# Fitting a nanobody to an EF-Tu-like domain

An arginine on one of the target's strands stands out at this site, with four side chains of the starting nanobody gathered around it. The target is a translation elongation factor EFTu/EF1A C-terminal domain-containing protein from Xanthomonadaceae, possibly just one domain of it. Nothing here is measured in a lab: every structure is computed, and every effect is judged from the predicted interface.

Target sequence: MNPDVAIEVRFKTPDEGGRTKSIKAQTYSCPMLIDEEGYDCRLLLKGDEILLGERYVIDVKFMNADLVLPKLFVDKAISLWEGKIIATGRILRIYS

Starting nanobody: QVQLQESGGGLVQAGGSLRLSCAVSGSDLSTLRMGWYRQAPGKQREFVASIFSDGVIYYRDSVKGRFTISRDNAKNTVYLQMNSLKPEDTAVYYCNALKYVGTTVKRAYEYWGQGTQVTVSS

Co-folded model of the target and the binder:
Amino acid sequence: MNPDVAIEVRFKTPDEGGRTKSIKAQTYSCPMLIDEEGYDCRLLLKGDEILLGERYVIDVKFMNADLVLPKLFVDKAISLWEGKIIATGRILRIYS
Amino acid sequence: QVQLQESGGGLVQAGGSLRLSCAVSGSDLSTLRMGWYRQAPGKQREFVASIFSDGVIYYRDSVKGRFTISRDNAKNTVYLQMNSLKPEDTAVYYCNALKYVGTTVKRAYEYWGQGTQVTVSS
């Protein structure tokens, strides 16, 4: 699966109102909030673990990349959403 | 620990040029994603340019065609050549480094310099 962007992102801790468990999966699907609007995406984790409170660089694939990519630029702020904001970060790299 | 030291700022007339340097110590430049950010008084720090370890470069739209980021791995130094300067470019310019640890999901460590003032008079 070819990513559309890389993000630099930190998942909120439980004390900050985030998830209660870390994430370990091949992919993790959630909306990304861009300008307060949600766009379905997949984080490409390849079985690695994301610890809450730590900063990571993660490759992301959008379900509707043609709709989303024109809205993005490097360093643009983004959030990840799972019924509430669970992570915050920025666009680090946009793949062609 | 990565340390970053900027130099080359100063006062310049609109339309002029400056070249900023960022000397990197504590890590091999060839393994880092390097960037330049700027902050004008009363404004948030904003992205200017970046260069990835694989050579891919990004610019803020407002500086594209006027600014050029480059690196010299032998001197462990990153540069920002700024041409056709405008009063709107007046800011403190910061060098930034991201160091990645890992292979698939990478822990990110971020480092900043102290900044160098660029002032463009009209």
């Amino acid at each position: 699966m070819n990513p559309d962007v890389a993000i630099e992102v930190r998942f909120k801790t439980p004390d900050e109102g985030g998830r209660t468990k870390s994430i370990k999966a091949q992919t993790y699907s959630c909306p990304m909030l861009i300008d307060e609007e949600g766009y379905d995406c997949r984080l490409l984790l390849k079985g690695d673990e994301i610890l809450l409170g730590e900063r990571y660089v993660i490759d992301v694939k959008f379900m509707n990349a043609d709709l989303v990519l024109p809205k993005l630029f490097v360093d643009k702020a983004i959030s990840l959403w799972e019924g509430k904001i669970i992570a915050t970060g920025r666009i680090l790299r946009i793949y062609s | 620990q990565v340390q970053l030291q900027e130099s080359g700022g100063g006062l310049v007339q609109a339309g002029g040029s400056l070249r900023l340097s960022c000397a990197v110590s504590g890590s091999d430049l060839s393994t880092l994603r390097m960037g330049w950010y700027r902050q004008a008084p009363g404004k948030q720090r904003e992205f200017v340019a970046s260069i990835f370890s694989d050579g891919v470069i990004y610019y803020r739209d407002s500086v594209k065609g006027r600014f050029t980021i480059s690196r010299d791995n032998a001197k462990n130094t990153v540069y920002l050549q700024m041409n056709s300067l405008k009063p709107e470019d007046t800011a403190v310019y910061y060098c930034n480094a991201l160091k990645y640890v890992g292979t698939t999901v990478k822990r990110a460590y971020e480092y900043w310099g102290q900044g160098t003032q660029v002032t463009v008079s009209s």

Numbering runs sequentially along each chain and follows no antibody scheme. The arginine is target Arg93, which faces the binder's CDR2 loop. CDR3 runs along the target strand holding Arg55 to Val57, while framework residues Tyr37 and Phe47 meet target Asp75. All swaps are in the binder, and each mutant is made from and compared with the working design, the best one so far.

## Binder Tyr58 and the CDR3 tip

What happens when Tyr58 to Glu is combined with Thr104 to Asp? In CDR2, Tyr58 lies against target Val74 and Arg93 and hydrogen-bonds to the backbone of Ile94. In CDR3, Thr104 touches target Lys46.

Result: The mutant ranks worse. Glu58 keeps only the Val74 contact, and Asp104, still touching Lys46, sits near the like charge of target Asp48. Lost packing or repulsion could be responsible, and the pair does not tell us which.

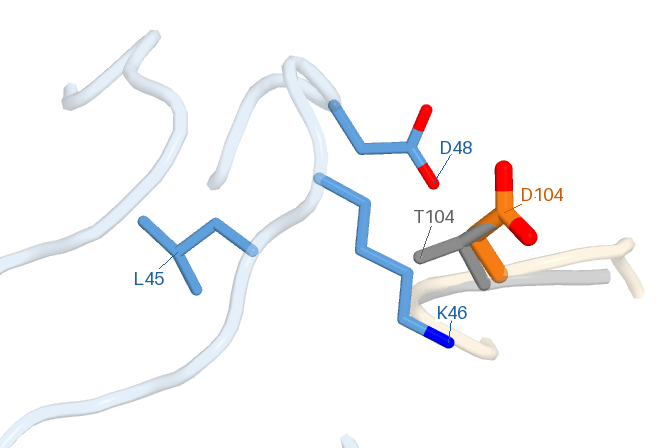
Binder Thr104 to Asp beside target Leu45, Lys46 and Asp48, with the old side chain gray, the new one orange and target residues blue. Here and below, any dashes link polar atoms that lie close in one sampled model; the discussion ignores those that don't recur across predictions.

How does Tyr58 to His fare? It replaces the ring that reaches target Val74, Arg93 and Ile94 with a smaller one.

Result: This is a poorer predicted binder. His58 still touches Val74 and Arg93 but makes no hydrogen bond to Ile94, which suggests that the reach of the tyrosine hydroxyl matters.

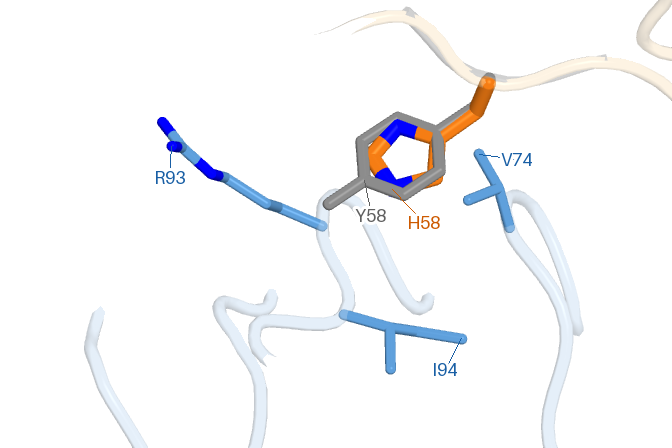
Binder Tyr58 to His near target Val74, Arg93 and Ile94.

## The target's Arg55 strand and Leu92 patch

What follows from two CDR3 swaps, Leu98 to Val and Arg107 to Val? Leu98 rests on target Leu92. Arg107 lies against target Tyr56 and forms a salt bridge with Glu54.

Result: The pair ranks far worse, and the model cannot place the binder reliably. With no trustworthy contacts to read, neither shortened side chain can be singled out.

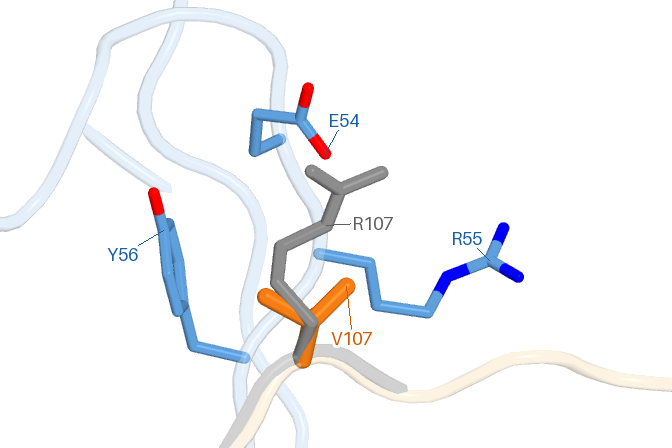
Binder Arg107 to Val with target Glu54, Arg55 and Tyr56.

What does Lys106 to Ile do? This CDR3 residue meets target Val57 through a hydrogen bond between the two backbones.

Result: The swap is expected to reduce affinity sharply. Ile106 keeps the backbone bond and even adds packing against Val57, so the contacts do not explain the loss.

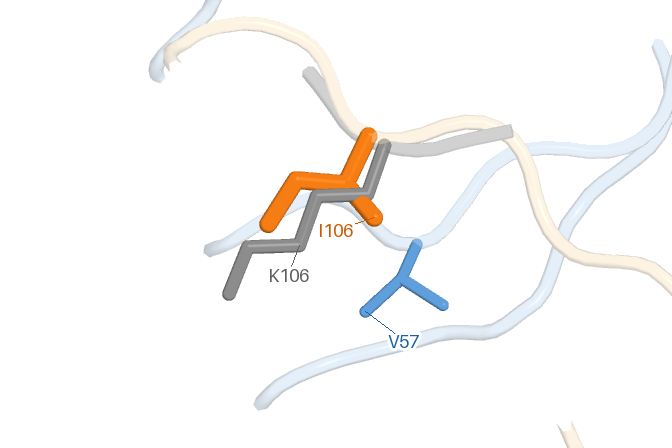
Binder Lys106 to Ile opposite target Val57.

What is the effect of Phe52 to Tyr? The CDR2 phenylalanine leans on target Leu92 and Arg93, and the swap adds a hydroxyl.

Result: It is expected to hurt. Tyr52 retains both contacts and gains a hydrogen bond to the Leu92 backbone. That bond may not repay the cost of fitting a longer side chain here.

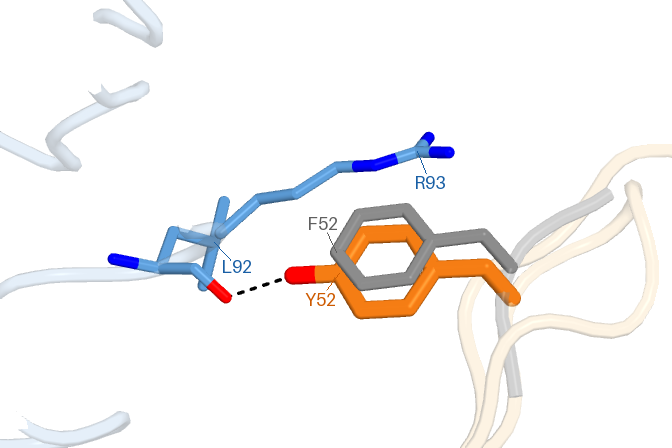
Binder Phe52 to Tyr beside target Leu92 and Arg93.

How does the interface respond to Leu98 to Trp? A much larger side chain replaces the leucine resting on target Leu92.

Result: The mutant is a much poorer predicted binder. Trp98 leaves Leu92 and lies against target Glu8 and Arg55. The indole is probably too big for the leucine's space and ends up among charged neighbors.

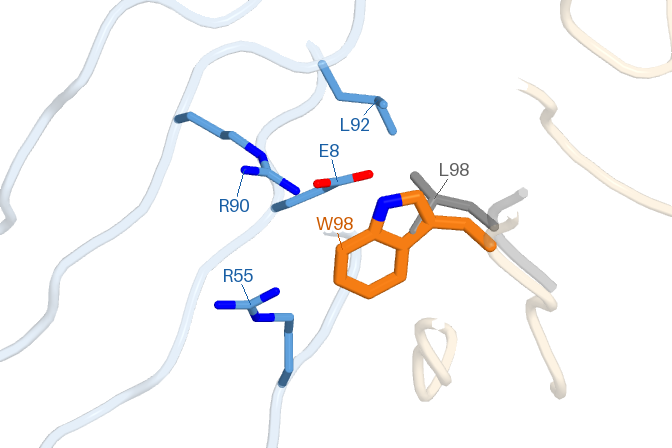
Binder Leu98 to Trp among target Glu8, Arg55, Arg90 and Leu92.

What about Val105 to Ile together with Arg107 to Ile? In CDR3, Val105 nestles among target Leu45, Asp48, Ile50 and Tyr56, and its backbone bonds to Asp48. Arg107 contacts Glu54 and Tyr56.

Result: The combination ranks worse. Ile105 loses Ile50 while keeping the other contacts, and Ile107 touches only Tyr56. The missing salt bridge is a plausible cause, but so is a poorer fit at 105.

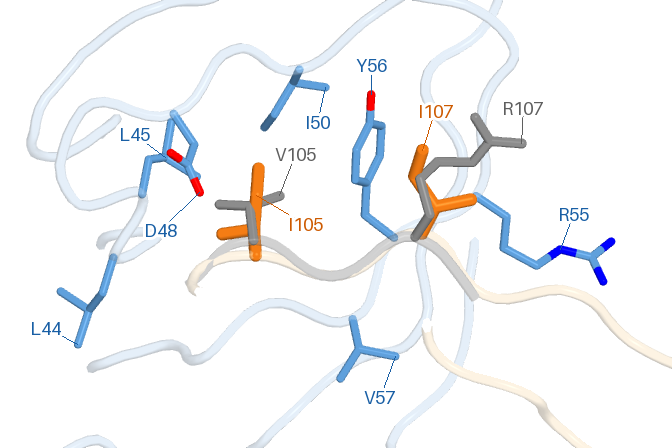
Binder Val105 to Ile and Arg107 to Ile with target Leu44, Leu45, Asp48, Ile50, Arg55, Tyr56 and Val57.

Where does Arg107 to Lys lead? It changes the positive group that pairs with target Glu54 beside Tyr56.

Result: This is a better predicted binder and becomes the working design. Lys107 preserves the salt bridge and the packing, and binder Thr104 now touches target Leu45. The slimmer side chain may let the loop settle more comfortably, though the contacts change little.

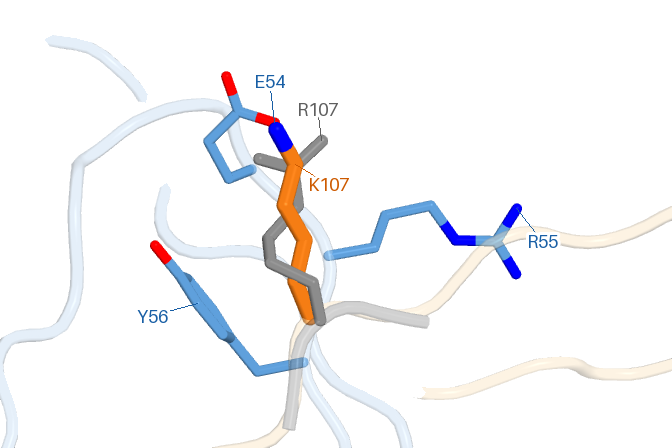
Binder Arg107 to Lys facing target Glu54, Arg55 and Tyr56.

With Lys107 in place, what does Ala108 to Gly do? This CDR3 alanine pairs its backbone with that of target Arg55 and also packs against Arg55 and Tyr56.

Result: The swap is expected to reduce affinity. The backbone bond survives, but the packing goes, and binder Glu110 comes near the like charge of target Glu8. The methyl group probably fills a small gap, and glycine may also loosen the strand.

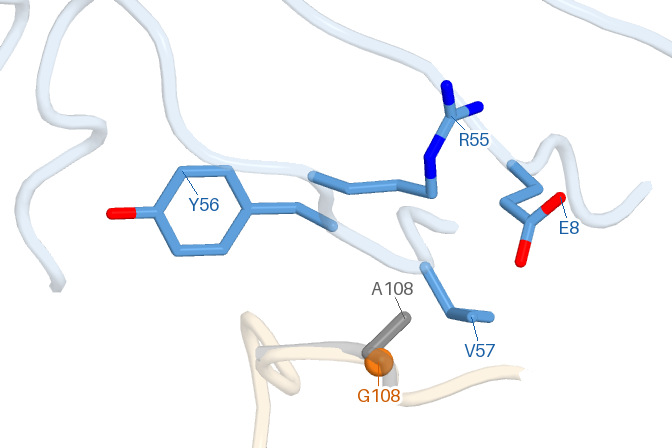
Binder Ala108 to Gly with target Glu8, Arg55, Tyr56 and Val57.

## Around target Arg90 and Leu92

How does Arg33 to Ser turn out? This CDR1 arginine touches target Leu92 and sits close to another positive charge, target Arg90.

Result: The mutant ranks worse. Ser33 makes no consistent contact, and binder Tyr37 loses its hydrogen bond to target Asp75. Binder Glu110 also stops packing against target Arg55 and approaches Glu8. Arg33 seems to support its neighbors enough to outweigh any repulsion.

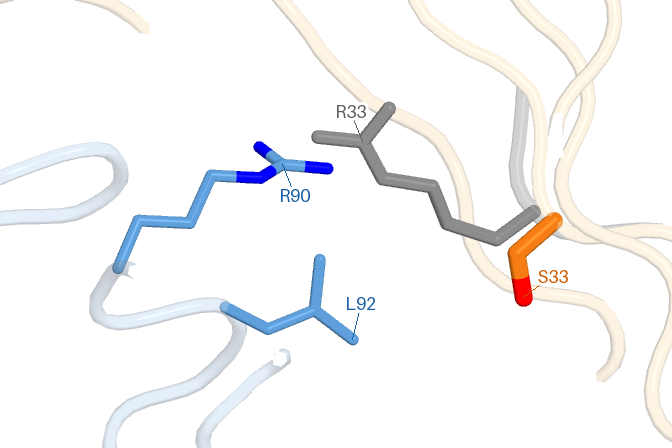
Binder Arg33 to Ser near target Arg90 and Leu92.

What comes of Leu98 to Phe? A ring smaller than tryptophan's now replaces the leucine against target Leu92.

Result: It is expected to hurt badly. Phe98 still reaches Leu92 but also presses on target Glu8 and Arg90. Even this ring probably crowds the charged residues bordering the patch.

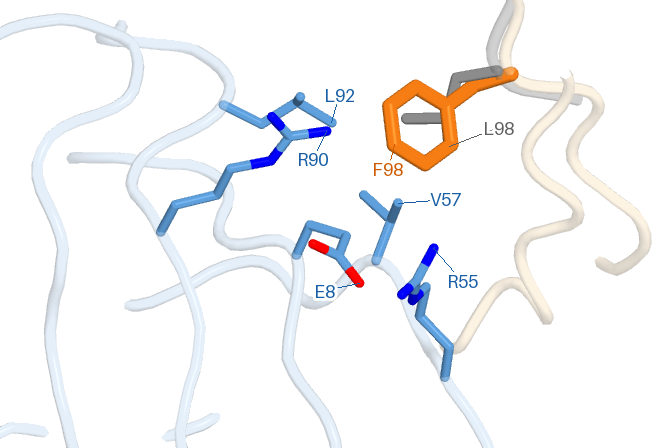
Binder Leu98 to Phe among target Glu8, Arg55, Val57, Arg90 and Leu92.

And Leu98 to Val on its own? The side chain facing target Leu92 stays aliphatic but is one carbon shorter.

Result: It ranks far worse. Val98 misses Leu92 and only grazes Arg90, while binder Tyr37 loses its bond to target Asp75 and binder Ala108 slips off target Tyr56. Valine appears too short, so this swap alone could account for the earlier double-valine outcome.

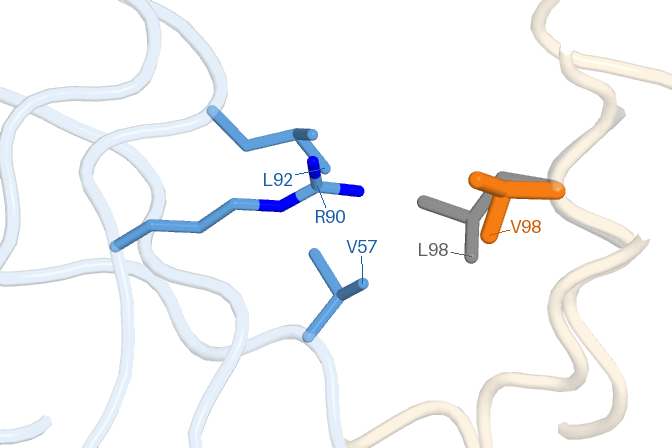
Binder Leu98 to Val with target Val57, Arg90 and Leu92.

## Target Val57 and the Arg93 face

How does Lys106 to Ile behave now that its neighbor is Lys107? Lys106 still pairs its backbone with target Val57.

Result: Again the mutant is a much poorer predicted binder. Ile106 keeps the bond and packs against Val57, but binder Thr104 trades target Leu45 for a hydrogen bond to Asp48, and binder Val105 loses target Ile58. The branched side chain may shift the loop, or the lost charge may matter; the contacts do not settle it.

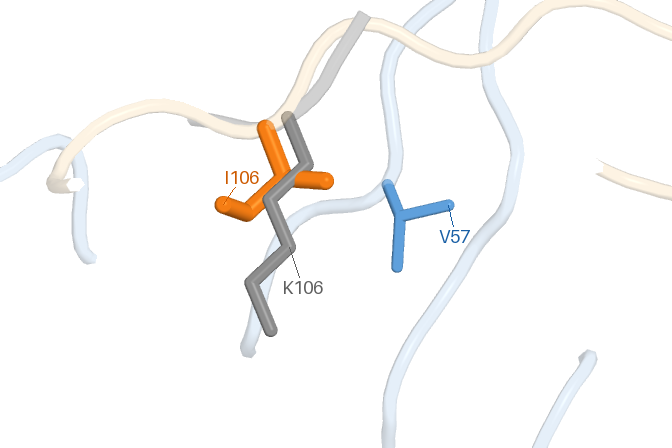
Binder Lys106 to Ile beside target Val57.

What does Tyr58 to Glu do by itself? It puts an acid where the ring meets target Val74 and Arg93 and the hydroxyl reaches toward Ile94.

Result: The swap is expected to reduce affinity greatly. Glu58 touches only Val74 and forms no salt bridge with Arg93. Losing both the Arg93 packing and the Ile94 bond probably explains why it costs more than histidine does.

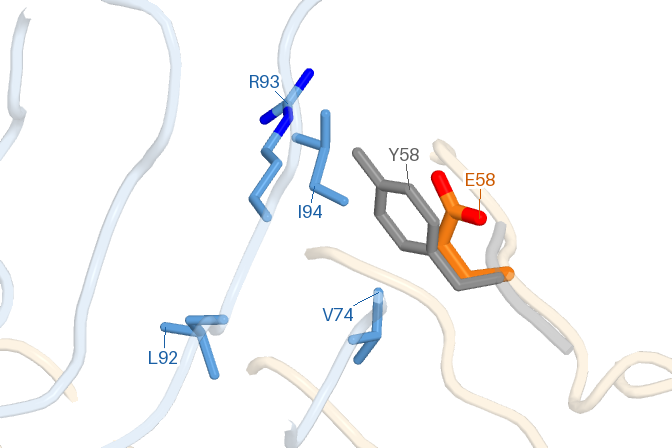
Binder Tyr58 to Glu near target Val74, Leu92, Arg93 and Ile94.

What happens with Phe52 to Asp? A short acid replaces the ring leaning on target Leu92 and Arg93.

Result: The swap is expected to help, and the mutant becomes the working design. Asp52 forms a salt bridge with Arg93, alongside the one from binder Asp54. This apparently outweighs the loss of the ring's packing and of some contacts at binder Thr104 and Ala108. The position seems to suit a compact charge better than either aromatic ring.

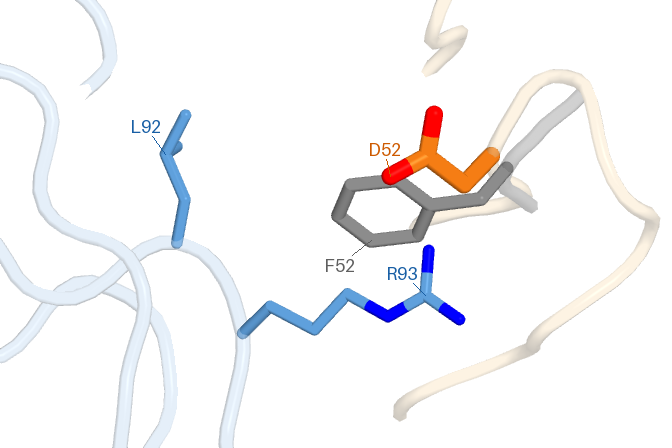
Binder Phe52 to Asp beside target Leu92 and Arg93.

With Asp52 present, what is the effect of Asp54 to Ser? Asp54, also in CDR2, supplies the original salt bridge to target Arg93.

Result: The mutant ranks far worse. Ser54 has no lasting contact with the target, and binder Val56 loses its packing against Arg93. Asp52 does not appear to substitute for Asp54, which may hold the arginine in position.

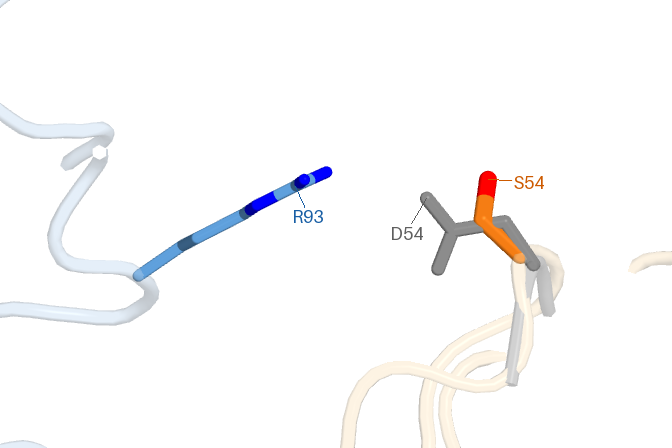
Binder Asp54 to Ser near target Arg93.

## CDR3 beside target Leu45 to Asp48

How do Val101 to Lys and Thr104 to Tyr fare together? Val101 makes no consistent target contact, and in the working design Thr104 hydrogen-bonds to target Asp48.

Result: The pair is expected to enhance affinity and is carried forward. Tyr104 spreads over target Leu45, Lys46 and Asp48, and its backbone bonds to Asp48. Binder Lys106 gains packing against target Val57, and binder Ala108 regains Arg55 and Tyr56. Lys101 stays clear of the target, so the tyrosine is the likelier contributor, but neither swap is tested alone.

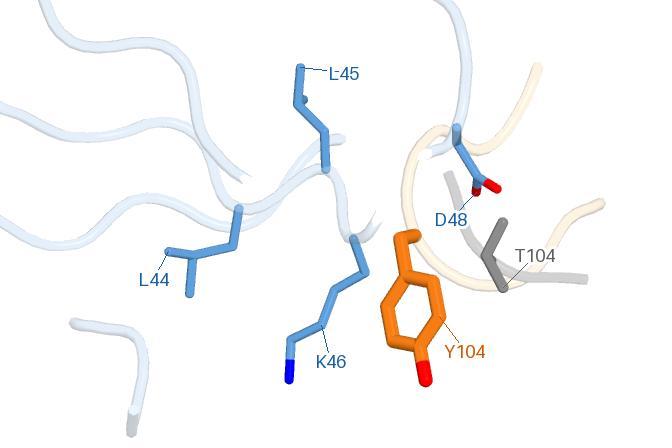
Binder Thr104 to Tyr with target Leu44, Leu45, Lys46 and Asp48.

## What the target wants from a binder

The best design overall carries Phe52 to Asp, Val101 to Lys, Thr104 to Tyr and Arg107 to Lys. It ranks far better than the starting nanobody, and its interface is predicted with confidence.

Final nanobody: QVQLQESGGGLVQAGGSLRLSCAVSGSDLSTLRMGWYRQAPGKQREFVASIDSDGVIYYRDSVKGRFTISRDNAKNTVYLQMNSLKPEDTAVYYCNALKYKGTYVKKAYEYWGQGTQVTVSS

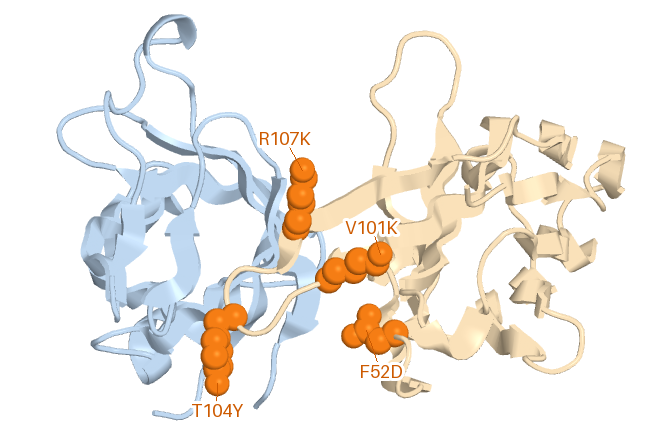
The final complex, with the target pale blue, the binder pale orange and side chains that differ from the start shown as orange spheres.

Around target Arg93, the predictions favor aspartates at binder positions 52 and 54, and tyrosine at 58 for its ring and its bond to the Ile94 backbone. Against target Leu92, they favor leucine at 98, with shorter and bulkier replacements all ranking far worse. Arg33 is worth keeping despite the like charge nearby.

Along the target's Arg55 to Val57 strand, they favor backbone pairing through binder Lys106 and Ala108, plus lysine at 107 to meet target Glu54. Val105 and Tyr104 cover the surface around target Leu45 and Asp48, though the evidence for both comes from paired swaps. Binder Tyr37, Phe47 and Glu110 also contact the target but are never varied.

The predictions argue against isoleucine at 106, glycine at 108, serine at 33 or 54, tyrosine at 52, and histidine or glutamate at 58. Extra contacts alone do not make a better predicted binder here: size, charge and position all have to suit the target.